# Side-chain changes in a minibinder against a gluconate 2-dehydrogenase subunit 3 family protein

Target, from a Gammaproteobacteria bacterium: MDRREVMKSLAAMFGTDLLLPIRIAISQNFDPIDFSGGTLFSELQKNQISAAAETIIPETDTPGAKAANVVNFIEVMLQEWYQMDDQKKFLQGANSLRKYCLQKYNQNFSSLSQNQQIATMSLLQDGKATIFPDGGCEFFNHIKQLTIFGYYTSEIGMTIERKYLPVPGHYDGSYPYDKVKTLFTS

Starting minibinder, 65 residues: MPDDPAAIFITDDAIEEVLEEMFSKLARLVKKKNPKRAAFLAYPIDVFLDRYLEREKKKKKKKHQ

The site was largely helical and hydrophobic. At the start, binder F9 sat among target T55, I56, I118, M121, S122 and F140, while binder helices 2 and 3 converged on target I148, F149 and Y152 and reached target F14, P21 and W81. All structures and binding outcomes were computed, and none was measured. Each design changed the template, meaning the best binder so far.

## 1. R28→K, L41→E, E54→N

Against the template, R28→K with L41→E and E54→N was predicted to be weaker. Binder L41, in helix 3, had packed against target M77 and W81; glutamate found no stable partner, and the binder adopted a different pose. Binder positions 28 and 54 lacked lasting contacts before and after. Placing a charge against a hydrophobic patch was a plausible cause, although that change was not isolated. The template was kept.

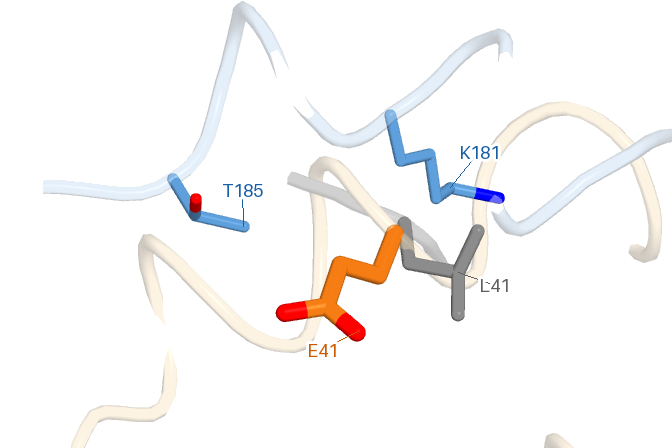
Binder L41→E near target K181 and T185, with the old binder laid onto the new pose, the old side chain gray, the new one orange and target residues blue. Throughout, dashed lines are the polar contacts of just the one model drawn; the text counts only contacts that most of the models share.

## 2. R37→Y

Introducing R37→Y sharply lowered predicted binding. Binder R37, in helix 3, had hydrogen-bonded to the backbone of target E80 and, through its own backbone, to target W81. The tyrosine variant could not be placed reliably, so a poor fit of the rigid ring remained only a conjecture. The change was dropped.

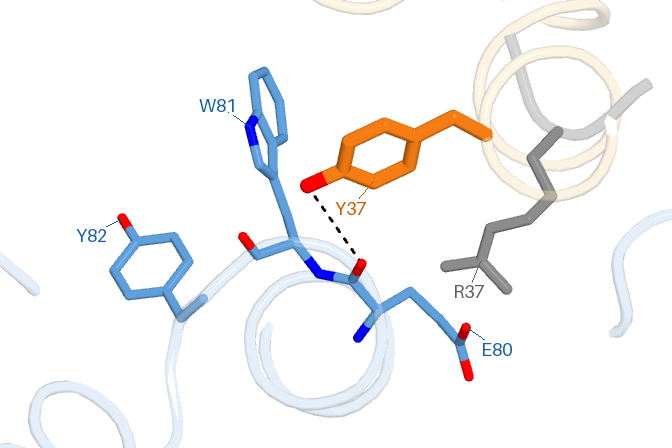
Binder R37→Y with target E80, W81 and Y82.

## 3. K25→I, P35→L, R37→K

Built from the template, the variant with K25→I, P35→L and R37→K was the stronger predicted binder. In helix 2, binder K25 had only grazed target Y82, whereas isoleucine packed against target W81 and Y82. Binder K37 kept the hydrogen bond to the target E80 backbone, added a salt bridge to that residue and lay against target E80 and W81. Binder position 35 lost a marginal contact with target I24. Elsewhere, binder E21 gained a hydrogen bond to target Y82.

Both covering the aromatic rings and pairing charges may have helped, but their effects could not be separated. This design became the template.

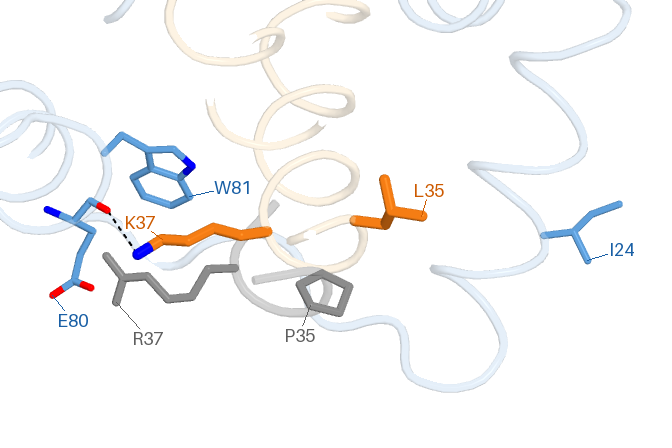
Binder R37→K and P35→L with target I24, E80 and W81.

## 4. P44→L

When P44→L was introduced, modelled binding improved. Binder P44, in helix 3, had contacted target I33, F149 and T153; leucine met target F35 and F149 in a shifted pose. Binder F40 also reached target F35, and binder E17 formed a salt bridge with target K144. Leucine offers a larger hydrophobic surface and restores the backbone NH that proline lacks, so better packing or a more regular helix could explain the gain. The change was carried forward.

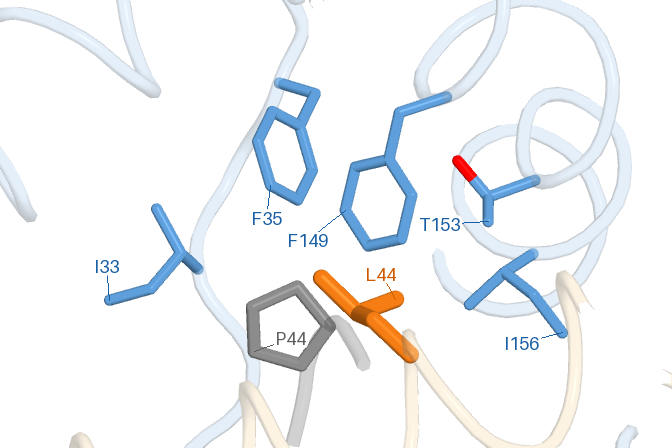
Binder P44→L with target I33, F35, F149, T153 and I156.

## 5. I10→V

The sequence containing I10→V was predicted to bind about as tightly as the template. In the loop after helix 1, binder I10 had touched target I56, I57 and I148. The shorter valine retained only target I148, suggesting that the extra reach of isoleucine contributed little. The template was retained.

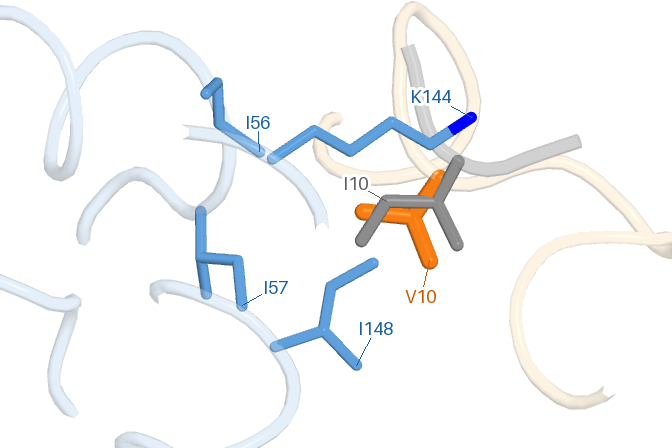
Binder I10→V with target I56, I57, K144 and I148.

## 6. A7→S

Compared with the template, A7→S was about equivalent in predicted binding. Neither residue at this helix 1 position engaged the target consistently, which probably explained why a hydroxyl was tolerated. More distant rearrangements, including binder Y43 meeting target P176 and V180, brought no net benefit. Alanine was kept.

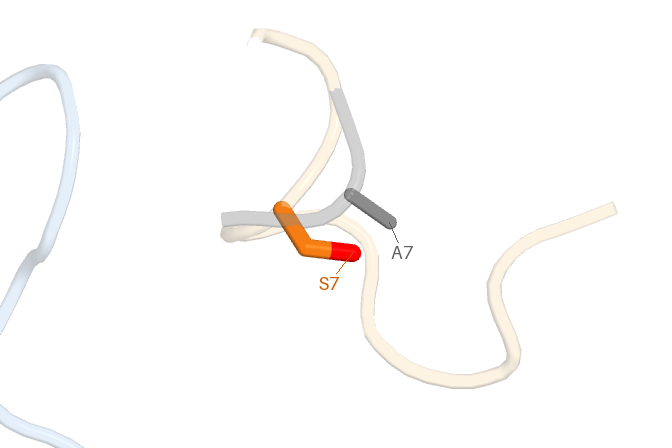
Binder A7→S, with no target residue close enough to be drawn.

## 7. K31→R

Introducing K31→R left predicted binding essentially intact. Binder K31, in helix 2, had merely brushed target L18, and arginine made no persistent contact. Exchanging positive side chains at the margin of the interface apparently mattered little, and the template stood.

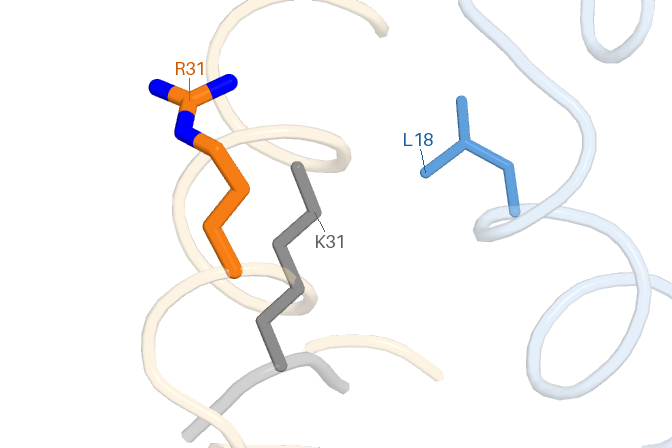
Binder K31→R with target L18.

## 8. P2→I, M22→Q, R28→Y

The variant carrying P2→I, M22→Q and R28→Y was computed to be neither clearly stronger nor weaker. Binder M22, in helix 2, had rested against target M77 and F149; glutamine kept the latter contact and hydrogen-bonded to target Y82 and Q145. Binder Y28 stayed against target Q83 but lost the arginine's hydrogen bond to the target W81 backbone. Binder position 2 remained unengaged. The new polar bonds may have offset the losses. None of the changes was adopted.

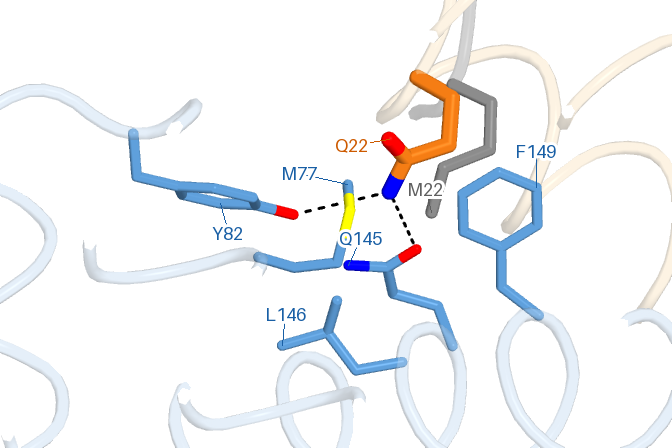
Binder M22→Q with target M77, Y82, Q145, L146 and F149.

## 9. F23→Y

With F23→Y in the template, modelled binding was essentially unchanged. Binder F23, in helix 2, had packed against target L10, F14 and F184, while tyrosine lay against target F14, L18 and I22. This hydrophobic surface seemed broad enough to accommodate either ring. Phenylalanine was retained.

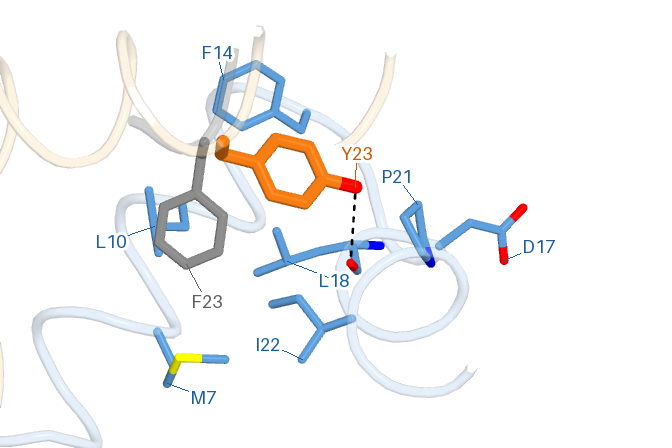
Binder F23→Y with target residues including L10, F14, L18 and I22.

## 10. E17→M, V18→A, F48→Q

The sequence containing E17→M, V18→A and F48→Q was predicted to bind far more loosely. In helix 2, methionine removed the salt bridge from binder E17 to target K144. Binder V18 had covered target Q145, I148 and F149, of which alanine reached only Q145. In helix 3, binder F48 had spanned target I148, F149 and Y152, of which glutamine kept only F149. The pose also shifted.

Thinning the hydrophobic cover of the same patch from both helices probably hurt, as may the lost charge pair, but no single change could be blamed. The design was discarded.

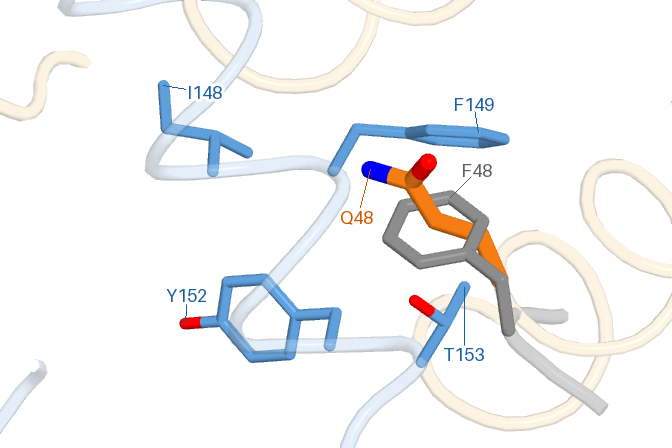
Binder F48→Q with target I148, F149, Y152 and T153.

## 11. L26→M, F40→E, I45→M

Relative to the template, L26→M with F40→E and I45→M gave similar predicted binding. Binder F40, in helix 3, had contacted target F30, P32, I33, F35 and W81; glutamate retained only the last. However, binder M26 reached target L18 and P21, where leucine had made no lasting contact, and binder M45 added target M7 while keeping target F149. The flexible methionines may have compensated for the missing ring. The template was kept.

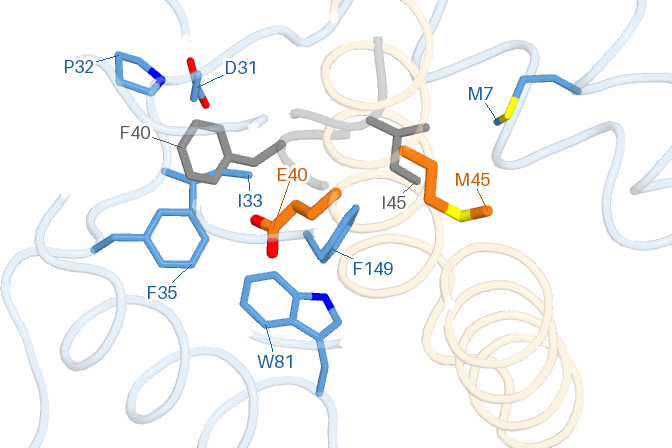
Binder F40→E and I45→M with target residues including M7, I33, F35, W81 and F149.

## 12. E17→D

Introducing E17→D had little effect on predicted binding. The shorter acid still touched target Q145 but lost the salt bridge to target K144. That bridge therefore appeared dispensable, which pointed indirectly to the hydrophobic losses in design 10. Glutamate stayed in the template.

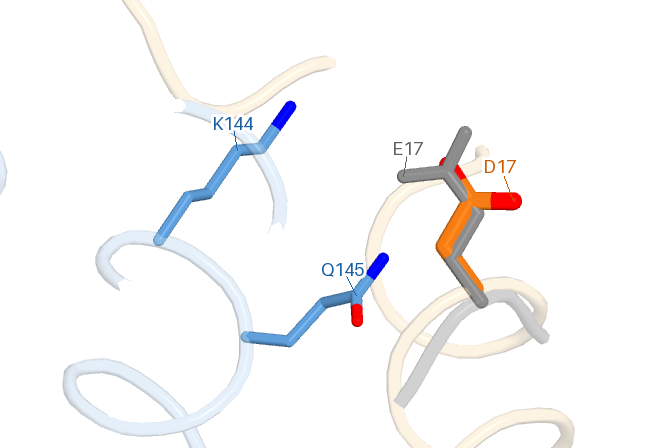
Binder E17→D with target K144 and Q145.

## 13. K37→L

The K37→L variant was, by prediction, about as strong a binder as the template. Leucine gave up the salt bridge and hydrogen bond to target E80, but kept the backbone hydrogen bond to target W81 and packed against that residue. A positive charge thus seemed unnecessary here, and the tyrosine result in design 2, on an earlier template, more likely reflected shape. Lysine was retained.

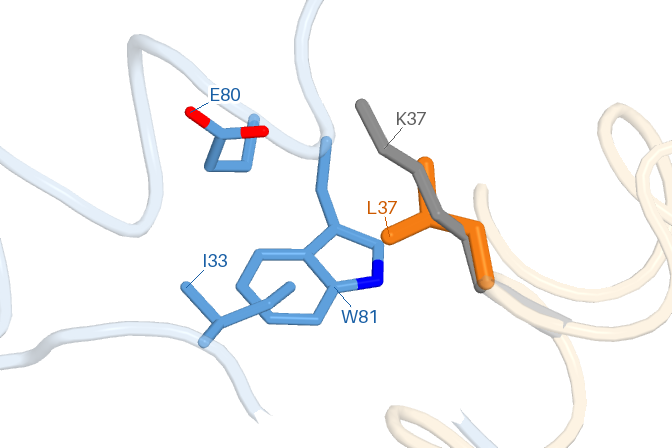
Binder K37→L with target I33, E80 and W81.

## 14. I10→V, E16→Q, F40→Y

When I10→V, E16→Q and F40→Y were introduced together, computed binding hardly moved. Binder V10 again held only target I148. In helix 2, binder position 16 exchanged packing against target M1 for a glancing contact with target L10. Binder Y40 lost target P32 and F35 but kept target F30, I33 and W81, apparently preserving enough of the ring's role. The changes were not carried forward.

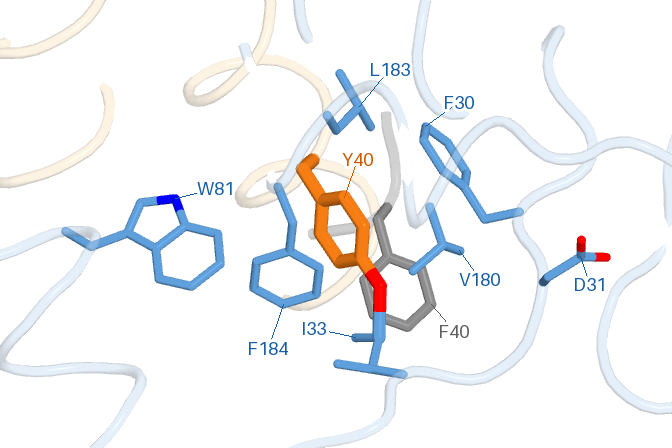
Binder F40→Y with target residues including F30, I33 and W81.

## 15. A6→D, F9→W, I10→V

The sequence containing A6→D, F9→W and I10→V bound with roughly unchanged predicted tightness. In helix 1, binder W9 kept the phenylalanine's packing partners and added a hydrogen bond to target Q125, while packing against target K144 replaced a backbone hydrogen bond to it. Binder A6 had skimmed target I56 and P58, whereas aspartate lay against target T60. Binder V10 lost target I56. The pocket seemed to admit a larger ring, but the combination offered no advantage, and the template stood.

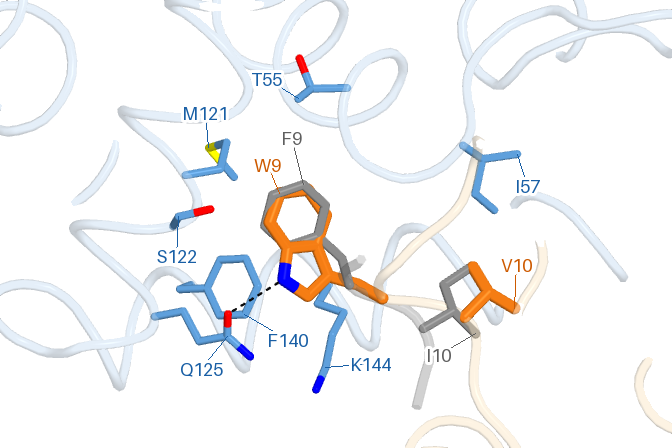
Binder F9→W and I10→V with target T55, I57, M121, S122, Q125, F140 and K144.

## Final design and target preferences

Design 4 was the best overall. It carried K25→I, P35→L, R37→K and P44→L and was predicted to bind far better than the starting minibinder, with a confidently modelled interface.

Final sequence: MPDDPAAIFITDDAIEEVLEEMFSILARLVKKKNLKKAAFLAYLIDVFLDRYLEREKKKKKKKHQ

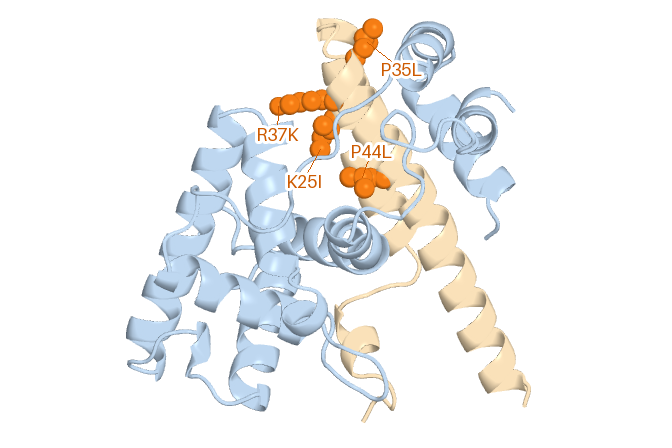
The whole final complex, with the target pale blue, the binder pale orange and side chains that differ from the start as orange spheres.

The predictions favored hydrophobic cover over target I148, F149 and Y152, supplied by binder V18, L41, F48 and a leucine rather than proline at 44. At target W81 and Y82, they favored a combination that included isoleucine at binder position 25 and lysine at 37, where leucine served about equally well. Aromatic rings at binder positions 9 and 23 occupied the pocket near target F140 and the surface around target F14, although only aromatic replacements were tried there.

Polar contacts looked more exchangeable, since the salt bridge to either target K144 or target E80 could be lost at little predicted cost. The predictions argued against tyrosine at binder position 37 and, from combined changes only, against a charge at 41 or trading the hydrophobic side chains at 18 and 48 for smaller or polar ones.